# Substitutions in a minibinder against a YcgL domain protein

A tyrosine on a beta strand marks this site on the YcgL domain-containing protein from Arenimonas. Around it lie hydrophobic strand residues, several charged side chains and an arginine-rich loop. The binder is a helical minibinder of 91 residues.

Target sequence: MPVFVYKSLRKPDTYLYVPARDAFGAVPEAVQAPLKPWQFVLEFELTTGRRLARVDAAVLARNLAERGFHLQFPPTVLDPLVAGGVGDG

Starting binder sequence: MRRRRRRLRRLTKKLIDILIAIVNIFDIGAYEKRLRRYEKEVEEIEDVEELIEIIKELAELFEKFKNIADLKKIAKRFKKIAEEFAEVVSQ

Here is the predicted structure of the unmutated complex.
Amino acid sequence: MPVFVYKSLRKPDTYLYVPARDAFGAVPEAVQAPLKPWQFVLEFELTTGRRLARVDAAVLARNLAERGFHLQFPPTVLDPLVAGGVGDG
Amino acid sequence: MRRRRRRLRRLTKKLIDILIAIVNIFDIGAYEKRLRRYEKEVEEIEDVEELIEIIKELAELFEKFKNIADLKKIAKRFKKIAEEFAEVVSQ
């Protein structure tokens, strides 16, 4: 399934995943208002074998199918060099 | 010279932003530390040739990320950065 990724220009290291280009309508306004504007980053094909940084591919696919979006916030780790560890994080 | 340096810094920042985004989306490896260091240091780099070398390194890294993440379609922003970079270095 295609996935379109946007970066928040207001909150660092915050990303929005949607299943269609510019499909912000599924995101509640109260949720996206503090994050707008969005900047398009890239699109990719989501497959079960896809290695993602912070979310399992199956979980992402479920969130997109059921909610129409997935939000990725920076981790609780405050290290400015790594915005979120892969693995044990 | 000041204008050329400012344009190169802006291009460097844009390219860093794209690369950091990619490592936050895909499990690519331990590149974010170097990218964040460049992000913090770019305003302090006064040497135009050093900025050019950093941009070349970042573009090479982008091609590596594209291959690792199997990205066939890339944000138009990278293409625009490459075009502006070519313009700046051609004088």
């Amino acid at each position: 399934m295609p996935v379109f990724v946007y970066k928040s220009l207001r909150k660092p290291d915050t990303y929005l995943y949607v299943p269609a280009r510019d499909a912000f309508g599924a995101v509640p306004e109260a949720v996206q208002a503090p994050l707008k504007p969005w900047q398009f980053v890239l699109e990719f094909e989501l497959t079960t074998g896809r290695r993602l940084a912070r979310v399992d591919a199956a979980v992402l696919a479920r969130n997109l199918a059921e909610r129409g979006f997935h939000l990725q916030f920076p981790p609780t780790v405050l290290d400015p060099l790594v915005a979120g560890g892969v693995g044990d994080g | 010279m000041r204008r050329r340096r400012r344009r190169l810094r802006r291009l460097t920042k844009k390219l860093i932003d794209i690369l950091i985004a990619i490592v936050n989306i895909f499990d690519i490896g331990a590149y974010e530390k170097r990218l964040r260091r460049y992000e913090k240091e770019v305003e302090e780099i006064e040497d135009v040739e050093e900025l050019i070398e950093i941009i070349k390194e970042l573009a090479e890294l982008f091609e590596k990320f594209k291959n690792i993440a199997d990205l066939k379609k890339i944000a138009k922003r990278f293409k625009k950065i490459a075009e502006e970079f070519a313009e700046v270095v051609s004088q």

All structures and all effects of sequence changes described here are computed rather than measured. At the start, binder helix 1 lays Ala21, Asn24, Ile25 and Phe26 against the target's strands and loop. Each variant alters the binder and is compared with the reference, the best design so far.

1. What do V23A, D27G and K73D do to the starting design? Result: A predicted gain, and this variant becomes the reference. Gly27 gives up the salt bridge and backbone hydrogen bond to target Arg51. However, where Lys73 only grazed target Glu43, Asp73 pairs with the target's Arg50, rests on its Phe44 and hydrogen-bonds to its Glu45 backbone. The new charge pair plausibly helps, but the pose also shifts, and no substitution is tested alone.

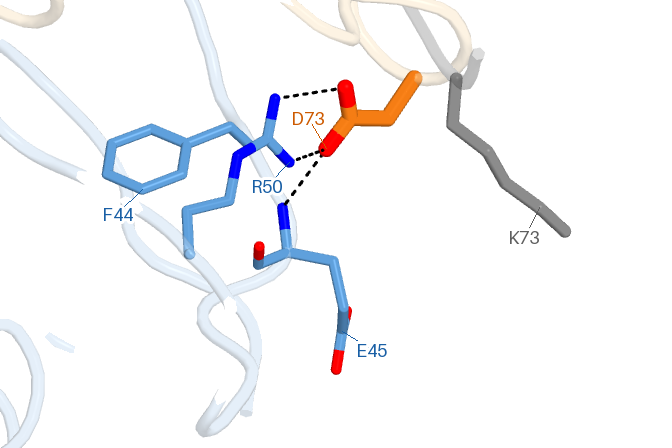
K73D near target Phe44, Glu45 and Arg50, with the old binder laid onto the new pose (old side chain gray, new orange, target residues blue). Throughout, dashed lines are the polar contacts of just the one model drawn; some don't hold up in repeat predictions, and the text doesn't count them.

2. How do A21L, I22W and F26Q fare? Result: Computed binding goes down sharply, and the binder cannot be placed reliably. In the reference, Ala21 sits against target Tyr15, and Phe26 against target Arg50 and Leu52. Added bulk may crowd the helix face, while polar glutamine would replace a broad packing surface.

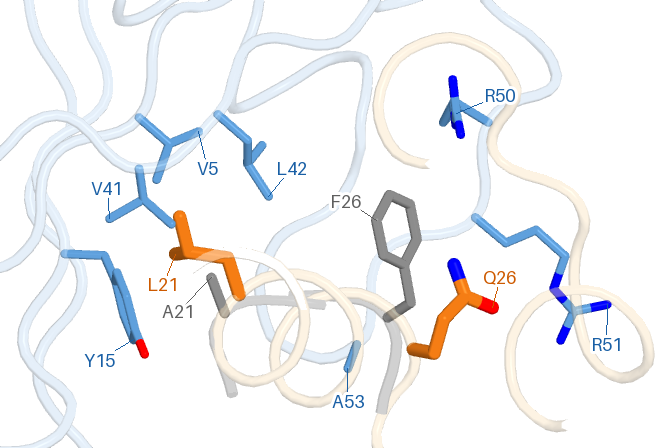
A21L and F26Q laid onto the reference pose, near target Tyr15, Val41 and Arg50.

3. What follows from I22K, I25L and F26M? Result: A large predicted loss, with no dependable binding geometry. Ile25 had fitted against target Val5, Tyr17 and Phe44. Leucine and methionine remain hydrophobic, so shape may matter, although the charge of Lys22 near target Leu42 could also be responsible.

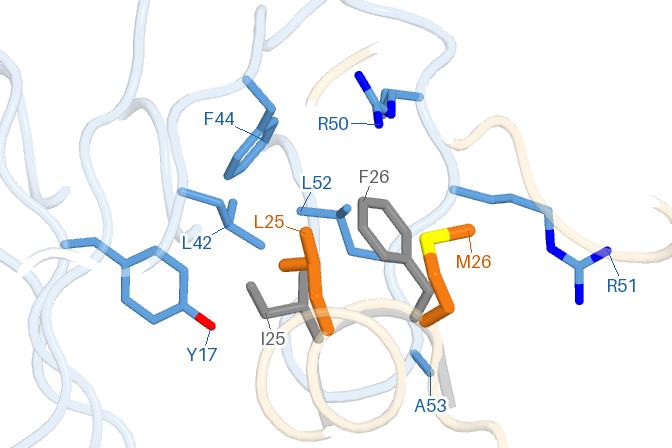
I25L and F26M with target Tyr17, Phe44, Arg50 and Leu52.

4. What happens with I18F, I25V and F26V? Result: Predicted binding is far weaker, and the pose is uncertain. The valines shorten two side chains that reached the target's strands and loop, while phenylalanine enlarges the one on target Val41. Either change could spoil the fit.

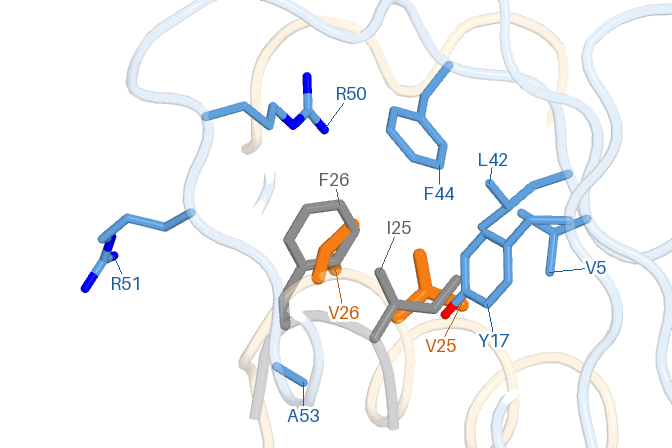
I25V and F26V with target Val5, Tyr17, Phe44 and Arg50.

5. How does the design respond to A21I, I25W and L71S? Result: It is predicted to bind much more weakly, without a trustworthy pose. Tryptophan may be too large for binder position 25, whose backbone lay close enough to hydrogen-bond with that of target Ala53. Isoleucine also adds bulk beside target Tyr15.

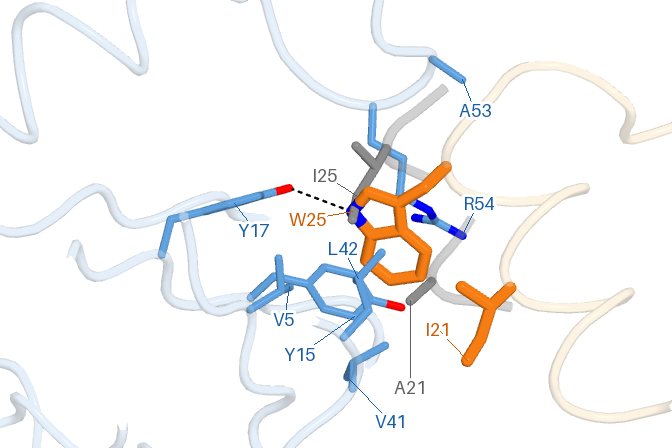
I25W and A21I with target Val5, Tyr15, Tyr17 and Ala53.

6. What is the effect of D70N, I74K and R77K? Result: Computed binding goes down. Asn70 keeps the backbone hydrogen bond to target Arg50, but Lys74 abandons isoleucine's packing against target Leu42 and Phe44, a surface ill suited to a charge. Lys77 stays on target Phe40 while losing arginine's contacts with target Val41 and Leu42. A looser helix 4 is the likely cause.

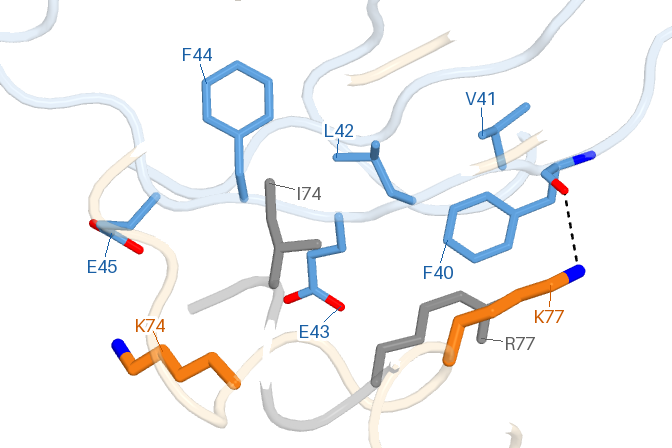
R77K and I74K along the target strand from Phe40 to Glu45.

7. Where do I18V, N24Q and F26L lead? Result: To a large predicted loss. Gln24 still lies against target Tyr15 but lacks asparagine's hydrogen bond to target Arg54. Leu26 loses the ring's packing against target Arg50 and Leu52, and Val18 only brushes the strand. Several helix 1 contacts thus fade together.

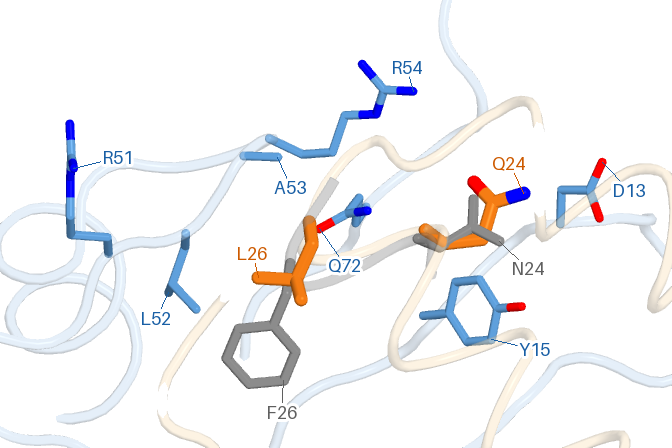
N24Q and F26L with target Asp13, Tyr15, Leu52 and Arg54.

8. What do D17K, I22M and N24Y bring? Result: They are predicted to diminish binding greatly. Asp17 formed a salt bridge with target Lys7, whereas the like-charged Lys17 finds no lasting partner. Tyr24 leans on target Tyr15 and Arg54 without the former hydrogen bond. A new salt bridge from binder Glu32 to target Arg54 apparently cannot compensate.

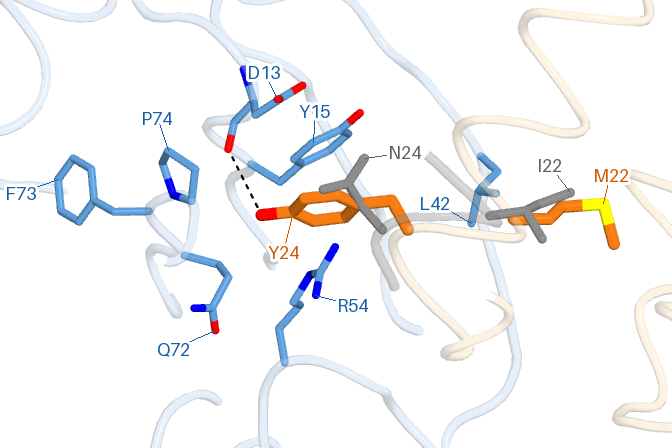
N24Y and I22M with target Tyr15, Leu42 and Arg54.

9. How do I18D, E32F and R36M compare with the reference? Result: Predicted binding is weaker. Asp18 loses the hydrophobic contact with target Val41. Phe32 removes a negative charge near target Asp13, but Met36 removes the salt bridge to that same residue. These losses seem to outweigh the extra hydrogen bonds that binder Asn24 picks up.

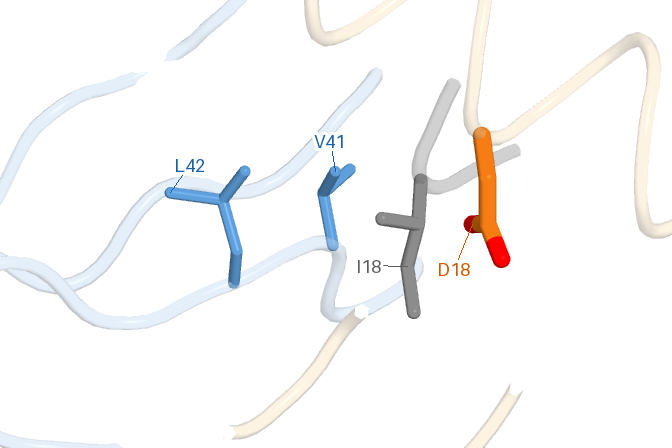
I18D with target Val41 and Leu42.

10. What comes of D17E, F26L and R77Y? Result: Computed binding falls steeply, leaving no reliable pose. The substitutions reach separate parts of the target: Lys7, the loop at Arg50 and Leu52, and the strand from Phe40 to Leu42. Their individual effects cannot be separated.

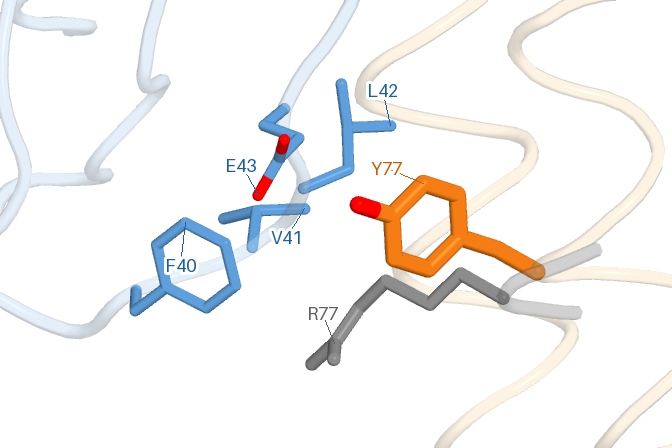
R77Y with target Phe40, Val41, Leu42 and Glu43.

11. What changes with I20V, A21L and N24Q? Result: The variant is predicted to bind far more weakly. Leu21 touches more of the target than alanine did, adding its Val41 and Leu42, but the pose shifts and binder Asp17 loses its salt bridge. Gln24 again lacks the bond to target Arg54. A small residue at binder position 21 may let the helix seat better.

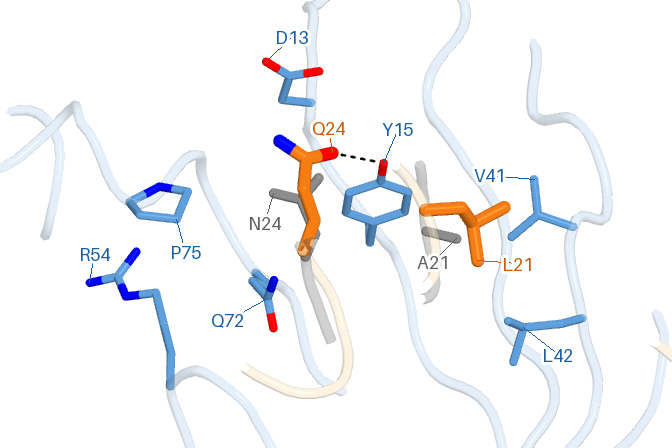
N24Q and A21L with target Tyr15, Val41, Leu42 and Arg54.

12. How do I20T, I25L and L71R affect the design? Result: A large predicted loss, with the binder's placement unresolved. Ile20 and Leu71 only skimmed the target, so suspicion falls on replacing the well-packed Ile25, even with its isomer. Arg71 might also repel target Arg50.

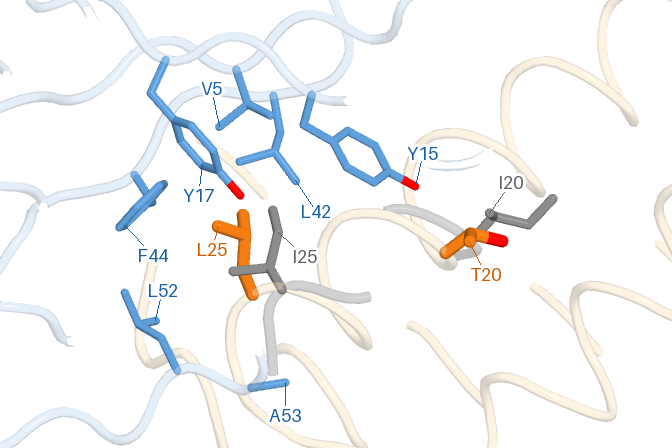
I25L and I20T with target Val5, Tyr15, Tyr17 and Ala53.

13. What is the outcome of I18V, I52V and K66Q? Result: Predicted binding is stronger, and this variant becomes the reference. Val18 rests on target Val41 as isoleucine did, and binder positions 52 and 66 make no persistent contact before or after. The contacts do not explain the gain, but it suggests that I18V was not the main problem in variant 7.

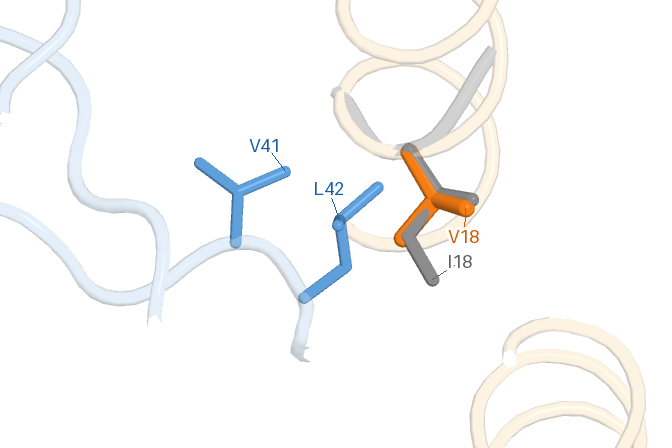
I18V with target Val41 and Leu42.

14. What do R5E, K33R and E87R do? Result: Computed binding is essentially unchanged, and the substitutions are not kept. None of these binder positions engages the target steadily, which is probably why even charge reversals are tolerated.

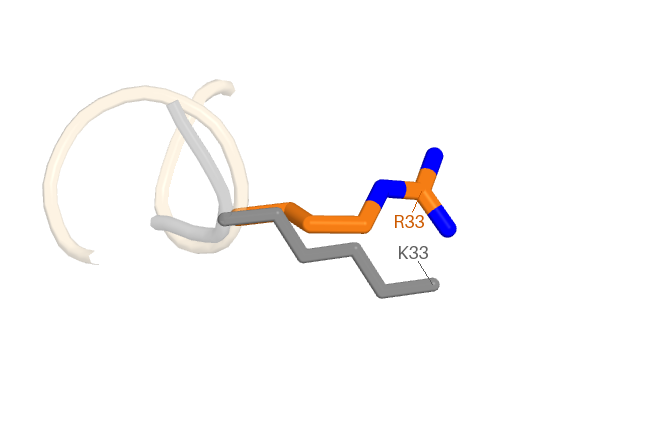
K33R, with no target residue close enough to draw.

15. How do L15V, D17A and K79E fare? Result: Predicted binding is much weaker. Ala17 cannot form the salt bridge to target Lys7, and binder Arg77 slips off target Leu42. Binder positions 15 and 79 lie outside the interface, so the missing charge pair is the likeliest cause, though effects on the binder's fold remain possible.

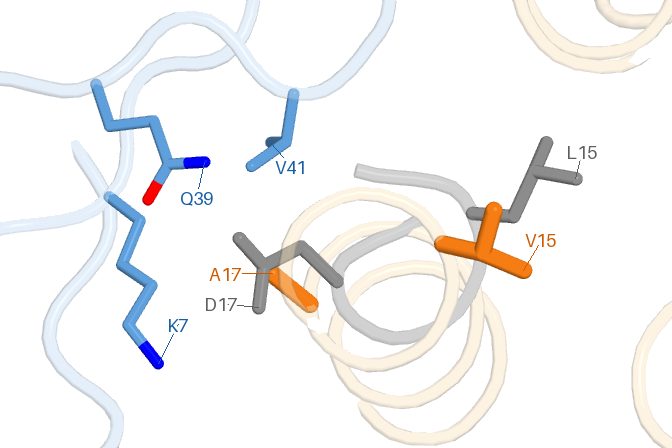
D17A and L15V with target Lys7, Gln39 and Val41.

16. What follows from R36E, I74Y and R77Y? Result: They are predicted to diminish binding severely. Glu36 forfeits the salt bridge to target Asp13. Tyr74 retains only target Leu42, and Tyr77 only target Phe40, while binder Asp73 parts from target Phe44 and Arg50. The rings may fit this strand less well than the side chains they replace.

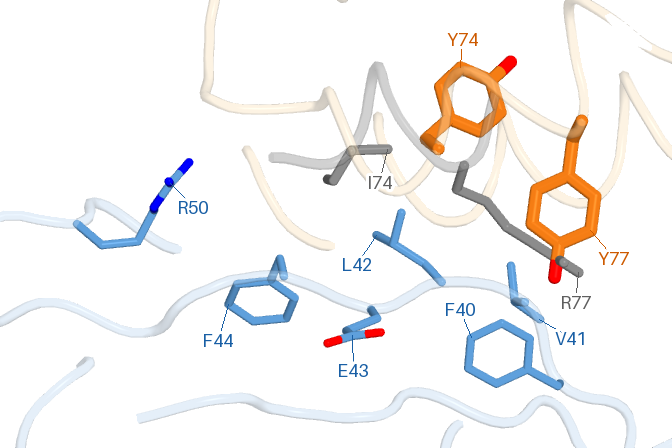
I74Y and R77Y with target Phe40, Leu42, Phe44 and Arg50.

17. What happens with D17E, N24D and L71M? Result: Computed binding drops a long way. Glu17 keeps its charge yet loses target Lys7, suggesting that length matters. Asp24 gains a salt bridge to target Arg54 but sits near the like-charged target Asp13. Met71 adds packing against target Phe44 and Arg50, evidently too little to offset the rest.

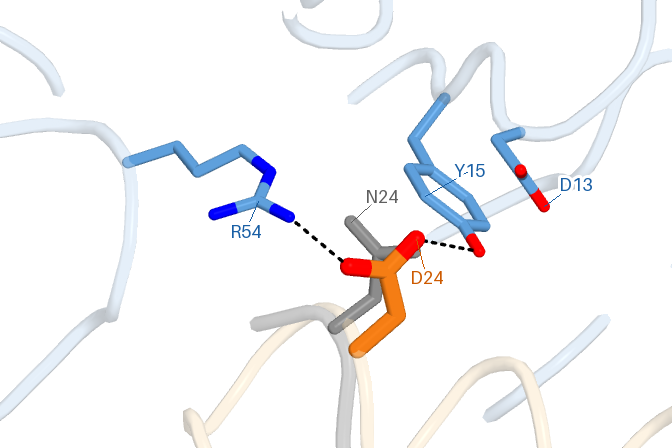
N24D with target Asp13, Tyr15 and Arg54.

18. Where do N24H, E39A and L71E lead? Result: To a large predicted loss. His24 preserves the hydrogen bond to target Arg54, so that bond alone is not enough. Glu71 pairs with target Arg50 while binder Asp73 loses its hold on target Phe44, Glu45 and Arg50, as though the acids compete. Ala39 also removes a negative charge near target Lys7.

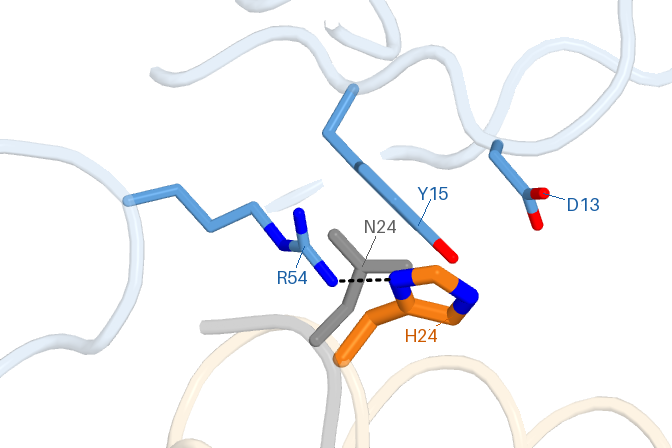
N24H with target Asp13, Tyr15 and Arg54.

19. What is the effect of I25E, D70L and R77L? Result: The variant is predicted to bind much more weakly, and no credible pose emerges. Glu25 would press a charge against target Val5 and Tyr17, probably at the cost of shedding water. Leu77 has no side-chain donor for the target's Val41 backbone.

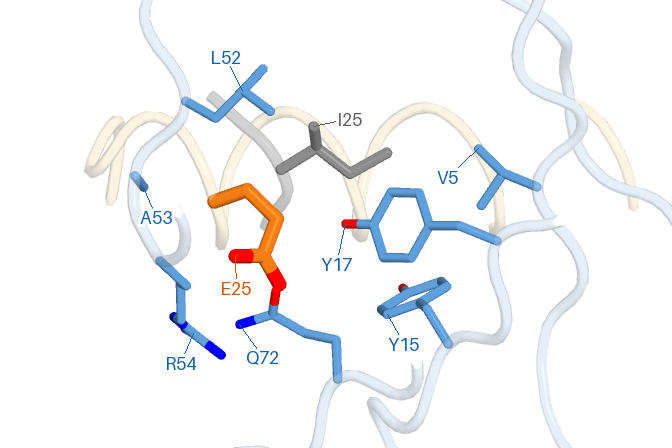
I25E laid onto the reference pose, near target Val5, Tyr17 and Ala53.

The best design overall is variant 13, which carries V23A, D27G and K73D together with I18V, I52V and K66Q. It is predicted to bind far more tightly than the starting design, and its interface is modelled with confidence.

Final binder sequence: MRRRRRRLRRLTKKLIDVLIAIANIFGIGAYEKRLRRYEKEVEEIEDVEELVEIIKELAELFEKFQNIADLKDIAKRFKKIAEEFAEVVSQ

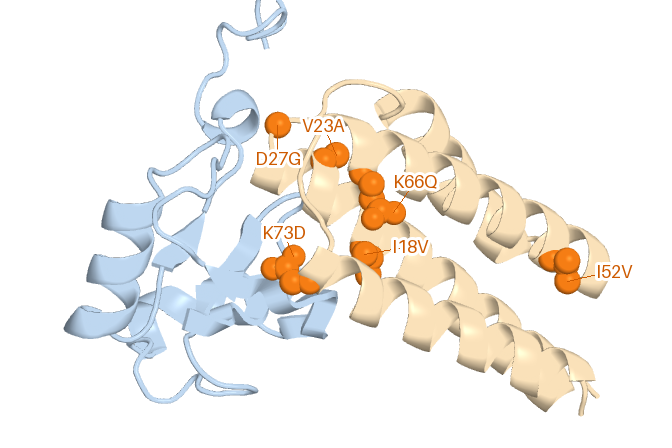
The final complex, with the target pale blue, the binder pale orange and side chains that differ from the start as orange spheres.

The predictions favor a binder that holds this target with helices 1 and 4, though each preference is inferred from grouped substitutions. On helix 1, they favor closely fitted hydrophobic side chains: valine or isoleucine at position 18 on target Val41, small Ala21 on target Tyr15, branched Ile25 on target Val5 and Tyr17, and aromatic Phe26 on target Arg50 and Leu52. Short polar residues complete that face, with Asp17 meeting target Lys7 and Asn24 meeting target Tyr15 and Arg54. From helix 2, Arg36 pairs with target Asp13.

On helix 4, they favor acidic Asp73 for target Arg50, aliphatic Ile74 for target Leu42 and Phe44, and long, hydrogen-bonding Arg77 along the target's Phe40 to Leu42. They argue against enlarging binder Ala21, charging its hydrophobic contact positions, or replacing Asp17, Asn24, Ile25 or Phe26 even with close relatives. New contacts gained at the expense of this arrangement tend to accompany weaker predicted binding.